Researcher: One glutamate stands out on the glucose-like IIB component of the PTS system from Mannheimia: it sits in a loop, with acidic and basic neighbours close by. The binder is a nanobody. Here are both sequences, each numbered straight along its chain.

Target: MFFTKHQVKQGGATHPLTKKENSMSNSLTDKALVVIAALGGKENIVDVYSCITRLRVEVKNTQIVEWDKIKSVGALGVVTSGSVIQSIFGSEAEHYRDEIKRILNI

Starting nanobody: QVQLVESGGGLVQAEGSLRLSCLVSGDPLNAVDMGWYRQAPGKQREFVARIDNYGSTTYADSVRGRFTISKDNSKKTLYLQMGSLQPEDTAVYYCRLLGIRNYWGQGTQVTVSS

Predicted starting complex, target first:
Amino acid sequence: MFFTKHQVKQGGATHPLTKKENSMSNSLTDKALVVIAALGGKENIVDVYSCITRLRVEVKNTQIVEWDKIKSVGALGVVTSGSVIQSIFGSEAEHYRDEIKRILNI
Amino acid sequence: QVQLVESGGGLVQAEGSLRLSCLVSGDPLNAVDMGWYRQAPGKQREFVARIDNYGSTTYADSVRGRFTISKDNSKKTLYLQMGSLQPEDTAVYYCRLLGIRNYWGQGTQVTVSS
């Protein structure tokens, strides 16, 4: 593999991912990393919030967002409202919000 | 420090071919995929192709069937094989690495003459 997956930094916490912890949270963390990348990375992300069914992310530049990658991790749909990317994750929306904020330390 | 350096651009006749390279230096932690974007004069930067860590590829409709993205892990290099080039493919081509951080190369000029 060209790139090696590395330990995900926990926001505000000093505990590294353990083998057991990585196994238990790997799916959500891995998917959140894909969503962050698809949104253009930390530098493109202005704000992260959610409603009950949608992850809502304000971005600086919508032209570099990779829409199909967000759907590939399980979003039922992806829509925009101006600079806000709305990913329809259903009941998982708040989990994605929290995990993204943890990874980005925001 | 992560750096992306593109090469292989130049002047080529219509219907010709070029192979772009992007050398990655440093350790791009938590990288998810790499890709190519391009920007023609007076236009916004647009997506061309990407490849993920599992080898899955995606192409813009305008280049599908003509361009092939690939990578060589041992050389830490991303490639774009461009075939059947047309004047409309004239642009600066940028290598991009996507993850927690977003990295861009400085770009390489591709000019397709009629």
């Amino acid at each position: 593999m060209f790139f090696t997956k590395h330990q995900v930094k926990q926001g505000g916490a000093t505990h590294p991912l353990t083998k057991k912890e990585n196994s238990m949270s790997n799916s959500l963390t891995d998917k959140a990393l894909v969503v962050i990348a698809a949104l253009g990375g930390k530098e493109n992300i202005v704000d992260v919030y959610s409603c009950i069914t949608r992850l809502r992310v304000e971005v600086k530049n919508t032209q570099i967002v990779e829409w199909d990658k967000i759907k590939s991790v399980g979003a039922l749909g992806v829509v925009t409202s101006g600079s806000v990317i709305q990913s329809i994750f259903g009941s998982e929306a708040e989990h994605y919000r929290d995990e993204i904020k943890r990874i980005l330390n925001i | 420090q992560v750096q992306l350096v593109e090469s292989g651009g130049g002047l080529v006749q219509a219907e010709g071919s070029l192979r772009l390279s992007c050398l990655v230096s440093g350790d791009p932690l938590n990288a998810v995929d790499m890709g190519w974007y391009r920007q023609a004069p007076g236009k916004q930067r647009e997506f061309v192709a990407r490849i993920d860590n599992y080898g899955s590829t995606t192409y813009a409709d305008s280049v599908r069937g003509r361009f092939t993205i690939s990578k060589d892990n041992s050389k830490k290099t991303l490639y774009l094989q461009m075939g059947s080039l047309q004047p409309e493919d004239t642009a600066v081509y940028y290598c991009r690495l996507l993850g927690i951080r977003n990295y861009w190369g400085q770009g390489t000029q591709v000019t397709v003459s009629s």

That glutamate is the target's E66. What does the starting nanobody do around it?

Modeller: It brings two arginines. R50 in CDR2 forms salt bridges with the target's E66 and D68 and packs on K69. R96 in CDR3 forms another salt bridge with E66, and its side chain hydrogen-bonds to the backbone of I64. The binder's D33 also lies near E66, like charge facing like. Elsewhere, M34 and several neighbours pack on the target's F2 and F3, V32 and I100 reach its L33, and R101 pairs with its E43. All of this, structures and binding effects alike, is computed rather than measured.

Researcher: Take the starting design as the current lead. After G99->D in CDR3, is the nanobody predicted to bind more or less avidly?

Modeller: Far less avidly, by prediction, so the lead stays. G99 has no side chain and just grazes the target's I36, A37 and G41. With D99 the model finds no placement it can trust, so there are no new contacts to read. A likely reason is that a bulkier, charged residue fits poorly against this tight, largely nonpolar patch.

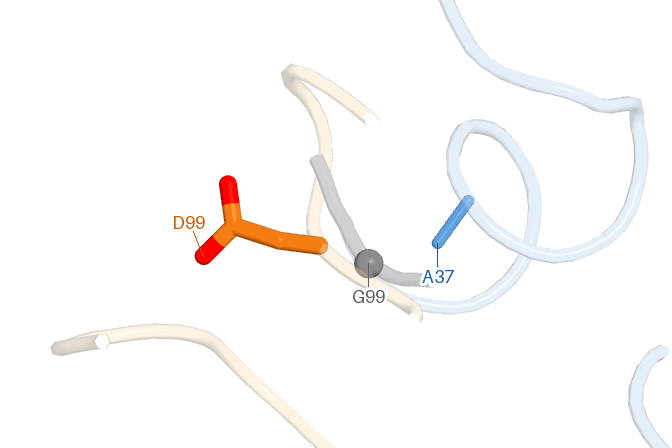
Close-up of G99->D, with the old side chain in gray, the new one in orange and the target's A37 in blue. These views use one predicted model apiece and draw its polar contacts as dashes; the text follows the consensus of the predictions, so the two can differ.

Researcher: Evaluate the effect of L97->F, also in CDR3, on the predicted affinity.

Modeller: No discernible effect is predicted, and the lead is unchanged. L97 packs on the target's F3, and F97 does the same. One greasy side chain replaces another, which probably explains the small effect. Nearby, the binder's L98 loses its contact with A37.

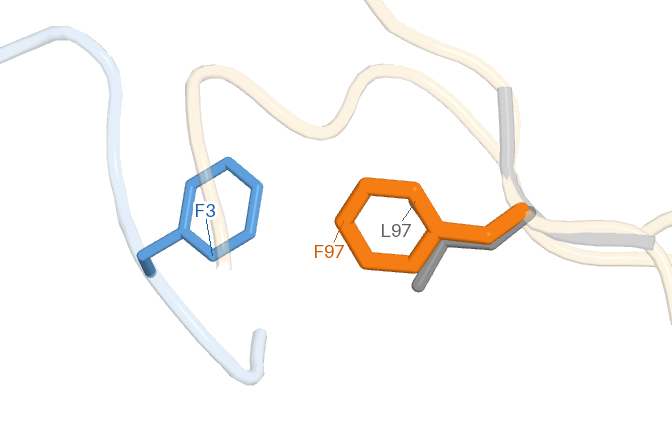
Close-up of L97->F beside the target's F3.

Researcher: Would swapping the current lead for the M34->V/G99->I/R101->N variant improve the predicted hit?

Modeller: No, a large setback is predicted, and the lead stays. In the lead, M34 in CDR1 packs on F2 and F3, G99 skims the I36, A37 and G41 patch, and R101 in CDR3 forms a salt bridge with E43. The variant has no reliable modelled pose, so its contacts can't be compared. N101 carries no charge to pair with E43, which may hurt, but the three mutations arrive together and none can be singled out.

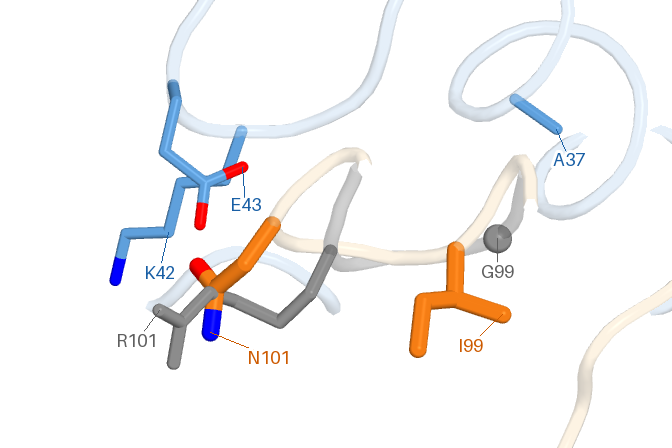
Close-up of G99->I and R101->N, laid onto the earlier pose, with the target's A37, K42 and E43.

Researcher: R96 is one of the two arginines at E66. After R96->K, does the model expect tighter or looser binding?

Modeller: Much looser, so R96 stays. It holds E66 by a salt bridge, packs on I64 and hydrogen-bonds to that residue's backbone. K96 keeps the positive charge, yet the model can't place the complex with confidence. Charge alone is apparently not enough here; the larger, multiply hydrogen-bonding arginine head probably matters too.

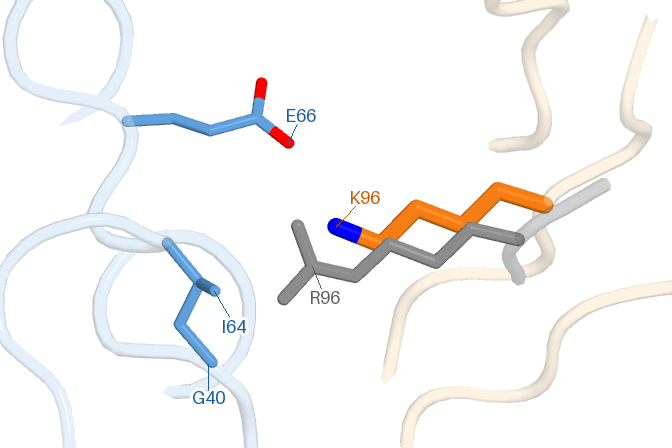
Close-up of R96->K near the target's G40, I64 and E66.

Researcher: Evaluate the effect of M34->L on predicted affinity.

Modeller: Affinity is predicted to increase, and L34 is carried into the current lead. Both M34 and L34 pack on the target's F2 and F3, so the greasy contact survives. Away from the mutation, the binder's D33 is no longer crowded against E66, and R101 loses its packing on E43. Less repulsion between D33 and E66 may contribute to the gain.

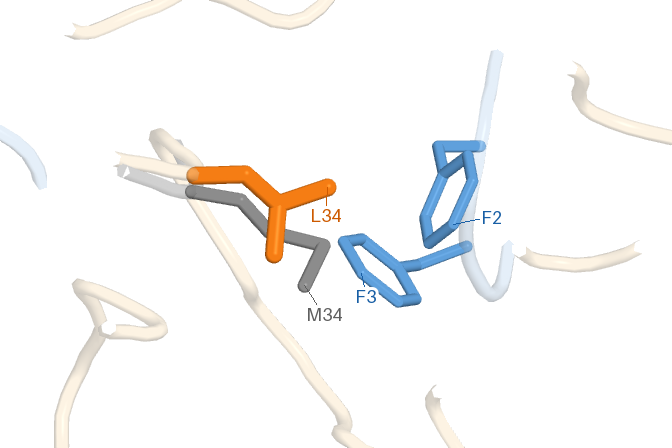
Close-up of M34->L beside the target's F2 and F3.

Researcher: With L34 in place, would the N30->L variant, changed in CDR1, be a better predicted hit than the current lead?

Modeller: No, it's a predicted setback, and N30 stays. N30 packs on the target's L33, and L30 does too. The losses are elsewhere: the binder's P28 and L97 both let go of F3. Those lost greasy contacts may account for the drop, since the mutated position itself looks much as before.

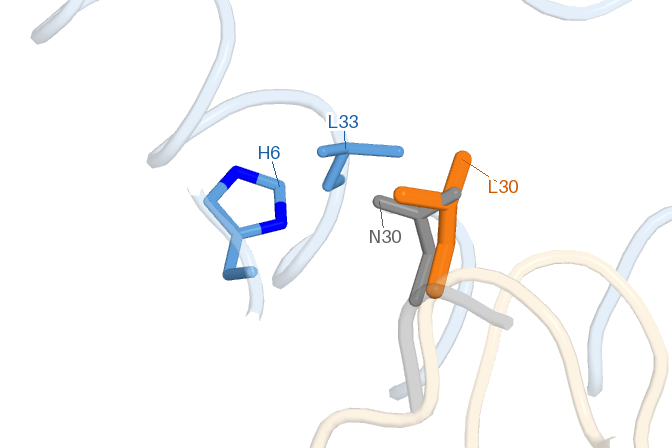
Close-up of N30->L near the target's H6 and L33.

Researcher: After L98->A in CDR3, is the binder predicted to hold the target more or less avidly?

Modeller: More avidly, by prediction, and A98 joins the current lead. L98 packs on the charged E66, whereas A98 only brushes A37 and K69. The surroundings shift as well: V32 trades A37 for L33, P28 loses F3, R50 loses its packing on E66, and R96 comes near K69, positive to positive. Contacts are lost overall, so the gain isn't obvious from them. Perhaps a smaller residue simply suits this charged spot better than a bulky greasy one.

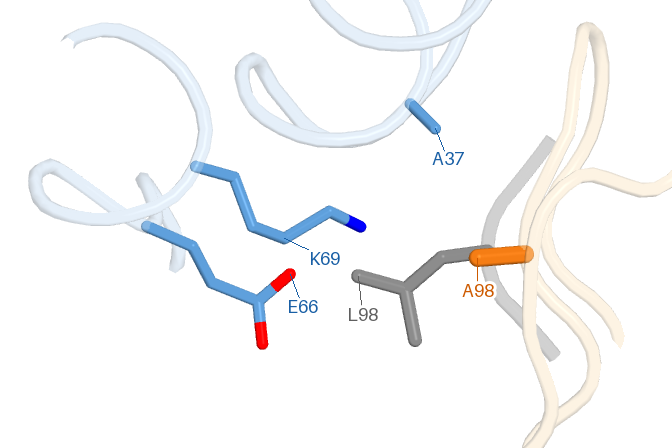
Close-up of L98->A near the target's A37, E66 and K69.

Researcher: Evaluate the effect of L34->V on the predicted affinity of this new lead.

Modeller: Affinity is predicted to decrease, and L34 stays. V34 still packs on F2 and F3, but it is smaller and probably fills the space less well. Around it, L29 gains T4, N30 swaps L33 for H6, and D33 returns to the neighbourhood of E66, where like charges meet.

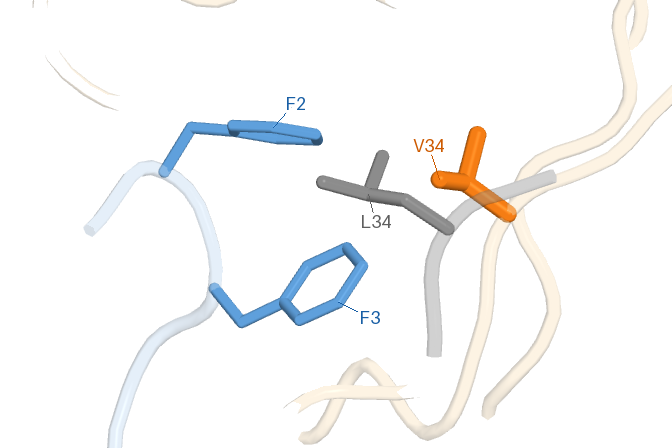
Close-up of L34->V beside the target's F2 and F3.

Researcher: Would the A31->N variant, in CDR1, improve on the current lead in the predictions?

Modeller: No, a setback is predicted, and A31 stays. A31 packs on the target's F3. The modelled pose shifts with N31, which keeps no lasting contact with the target. L97 also loses F3, while V32 gains A37. A polar side chain is probably a poor partner for that phenylalanine.

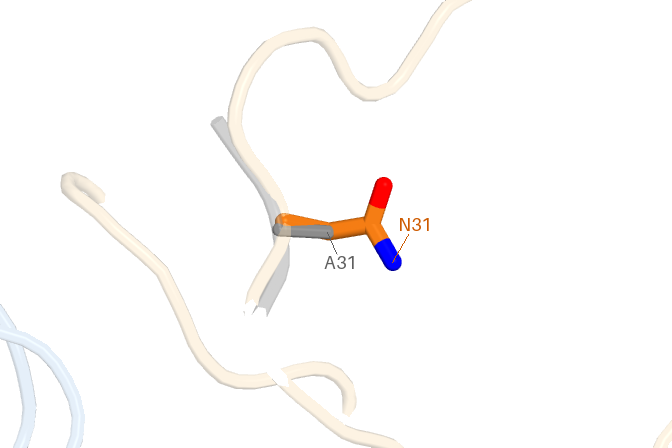
Close-up of A31->N, with the old binder laid onto the new pose and no target residue near enough to draw.

Researcher: After P28->T/Y54->W/N102->I, which touches CDR1, CDR2 and CDR3, is binding predicted to be more or less avid?

Modeller: More avid, and all three mutations enter the current lead. P28 merely skims F2, and T28 has no stable contact. Y54 packs on and hydrogen-bonds to K5, while W54 packs on M24 and D30. The side chain of N102 hydrogen-bonds to the backbone of G40, while I102 packs on G40 and G41. The pose shifts too: I100 gains K42, but A31 and L97 lose F3. The broader packing by W54 and I102 may help, though the predictions don't separate the three.

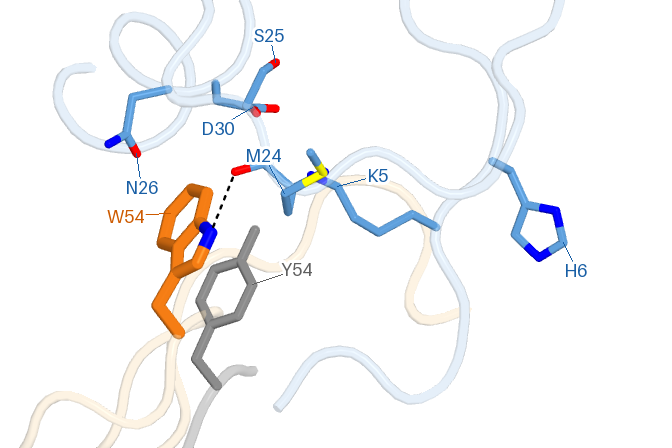
Close-up of Y54->W near the target's K5, H6, M24, S25, N26 and D30.

Researcher: Evaluate the effect of R50->K/R101->H/I102->G on the predicted affinity.

Modeller: A large decrease is predicted, so the lead stays. R50 bridges both E66 and D68 and packs on K69; K50 keeps only the E66 bridge and sits near K69, like charge to like. R101 has a salt bridge with E43, which H101 replaces with a hydrogen bond. I102 packs on G40 and G41, while G102 offers only a backbone hydrogen bond to E43. D33 also gives up its salt bridge with K69 and ends up near E66. Weakened charge pairing is a plausible cause, but no single mutation can be blamed.

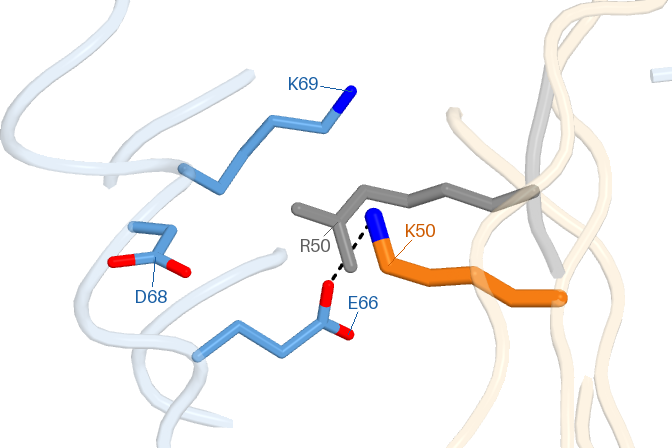
Close-up of R50->K near the target's E66, D68 and K69.

Researcher: Would swapping the current lead for the L34->F/R50->S/D52->G variant give a better predicted hit?

Modeller: No, a setback is predicted, and the lead stands. L34 now packs on M1 and F3; F34 keeps only F3. R50 loses both salt bridges, and S50 has just a hydrogen bond to K69. Position 52, in CDR2, has no stable target contact before or after. L29 gains K5 and N73 gains M1, but D33 again lies close to E66. Losing the arginine's charge probably hurts, though the mutations come as a set.

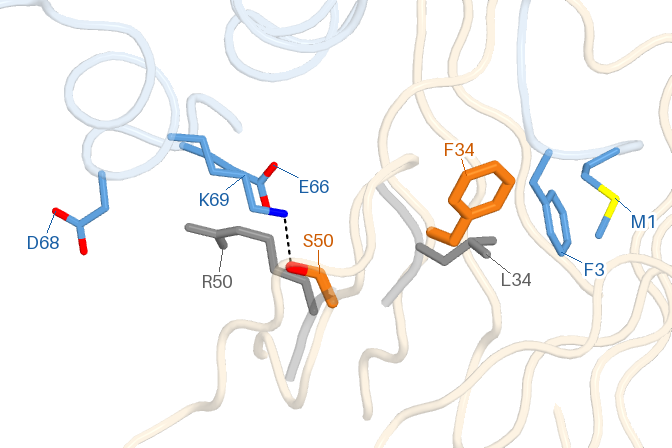
Close-up of R50->S and L34->F near the target's M1, F3, E66, D68 and K69.

Researcher: After L34->D alone, does the model expect more or less avid binding?

Modeller: Far less avid, and L34 stays. L34 packs on the target's M1 and F3, but D34 finds no lasting partner and the pose shifts. R50 loses its bridge to D68, R96 moves away from K69, and R101 gains packing on E43. A charged side chain is probably ill suited to a spot facing greasy residues.

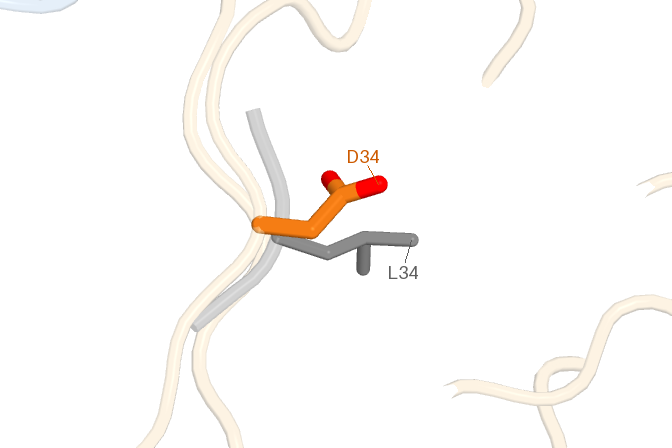
Close-up of L34->D, with the old binder laid onto the new pose and no target residue near enough to draw.

Researcher: Evaluate the effect of T28->S/D33->L/G99->L on the predicted affinity.

Modeller: A large decrease is predicted, and the lead is kept. T28 has no stable contact to lose, D33 forms a salt bridge with K69, and G99 skims I36, A37 and G41. The variant's pose can't be trusted, so its contacts stay unknown. L33 can't form that salt bridge, and L99 puts bulk where there was none; either could matter, and this step doesn't say which.

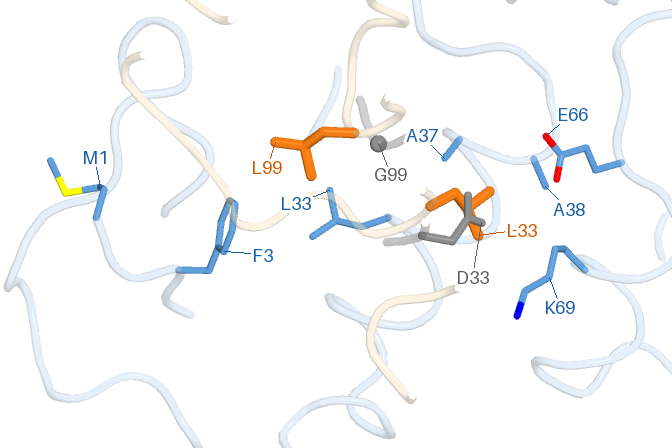
Close-up of D33->L and G99->L near the target's M1, F3, L33, A37, A38, E66 and K69.

Researcher: Would the N30->W variant be a better predicted hit than the current lead?

Modeller: No, it's a predicted setback, and N30 stays. Both N30 and W30 pack on the target's L33, and no other contact changes. The contacts don't explain the loss.

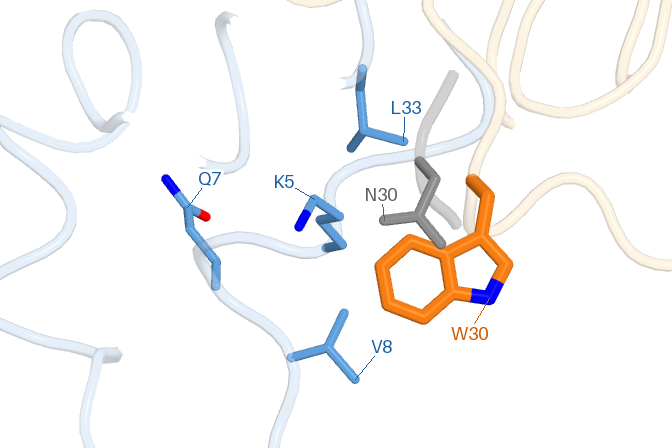
Close-up of N30->W near the target's K5, Q7, V8 and L33.

Researcher: After L29->I/V32->I/R50->K, is the nanobody predicted to bind more or less avidly?

Modeller: Far less avidly, so the lead stays. L29 grazes H6, and I29 grazes M1 instead. V32 packs on L33 and V34, and I32 adds A37. K50 keeps the bridge to E66 but loses D68 and sits near K69. Elsewhere, the binder's Y37 loses its hydrogen bond to E66, R101 packs on K42, and R96 moves away from K69. The weaker hold on the acidic pair is a reasonable suspect, but the step doesn't isolate it.

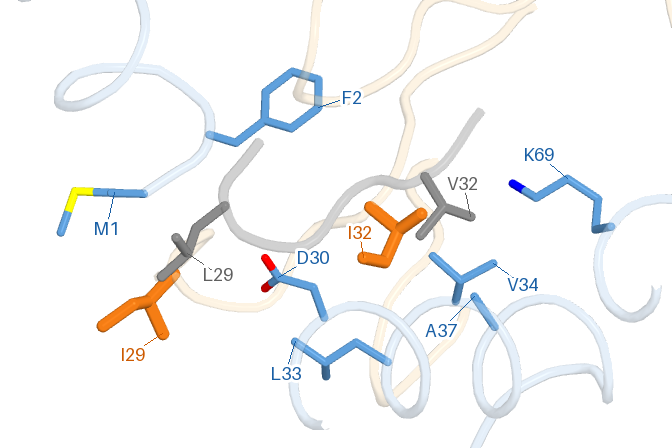
Close-up of V32->I and L29->I near the target's M1, F2, D30, L33, V34, A37 and K69.

Researcher: Evaluate the effect of N53->V, in CDR2, on the predicted affinity.

Modeller: No discernible effect is predicted, and the lead is unchanged. N53 only brushes M1 and F2. V53 packs on F3, T4 and K5, with a backbone-to-backbone hydrogen bond to K5. A31 also gains F3, W54 gains K5, and N73 hydrogen-bonds to T4. The contacts don't show why so many additions bring no gain.

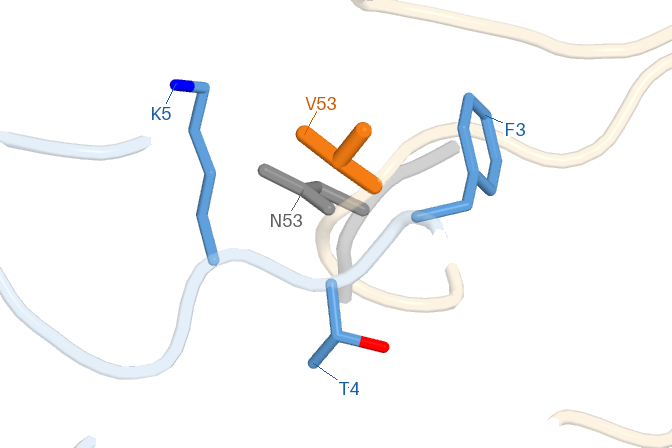
Close-up of N53->V, with the old binder laid onto the new pose, near the target's F3, T4 and K5.

Researcher: Would N53->K improve the predicted hit against the target?

Modeller: No, it's a lateral change in the predictions, so N53 stays. K53 packs on M1 and forms a salt bridge with D30, where N53 had only light contact. The new charge pair apparently adds little overall, perhaps because it lies at a marginal spot.

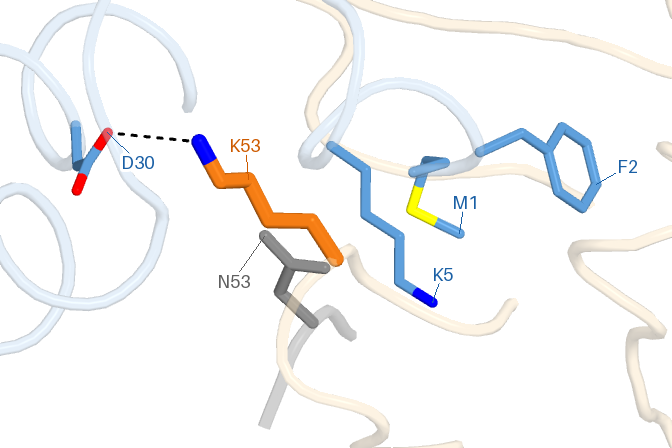
Close-up of N53->K near the target's M1, F2, K5 and D30.

Researcher: Which design is the overall best, and how does it hold the target?

Modeller: It is the lead carrying M34->L, L98->A, P28->T, Y54->W and N102->I, predicted to bind far better than the start, with a confident modelled interface.

Best design: QVQLVESGGGLVQAEGSLRLSCLVSGDTLNAVDLGWYRQAPGKQREFVARIDNWGSTTYADSVRGRFTISKDNSKKTLYLQMGSLQPEDTAVYYCRLAGIRIYWGQGTQVTVSS

R50 bridges E66 and D68, R96 bridges E66, and Y37 hydrogen-bonds to E66. D33 pairs with K69 and R101 with E43. L34 packs on M1 and F3, V32 and I100 on L33, W54 on M24 and D30, and I102 on G40 and G41.

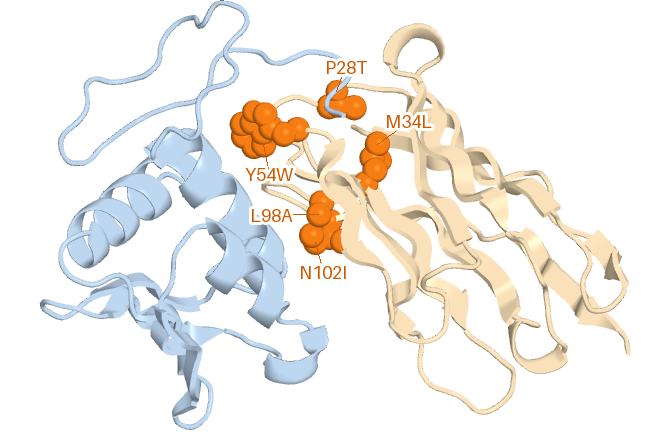
The whole final complex, with the target in pale blue, the binder in pale orange and the side chains that differ from the start as orange spheres.

Researcher: So what does this target want from a binder?

Modeller: The predictions favor arginine at 96, facing E66: even lysine is costly there. They also lean toward arginine at 50, spanning E66 and D68, though lysine and serine were only tried there alongside other mutations. Keeping acidic D33 near K69 and basic R101 near E43 looks sensible, with the same caution.

Position 34 wants a greasy side chain against the target's first residues. Leucine is favored over methionine and valine, aspartate is strongly disfavored, and phenylalanine lost only as part of a set. Small, nonpolar A31 is favored over asparagine, and alanine over leucine at 98. Tryptophan at 54 and isoleucine at 102 came in with a winning set, so their separate worth is unknown.

Avoid side chains at 99, where aspartate alone did badly and isoleucine and leucine failed in company. Leave N30 alone, since leucine and tryptophan both lose. Positions 97 and 53 look tolerant of the changes tried. Whether any of these designs really binds remains unknown.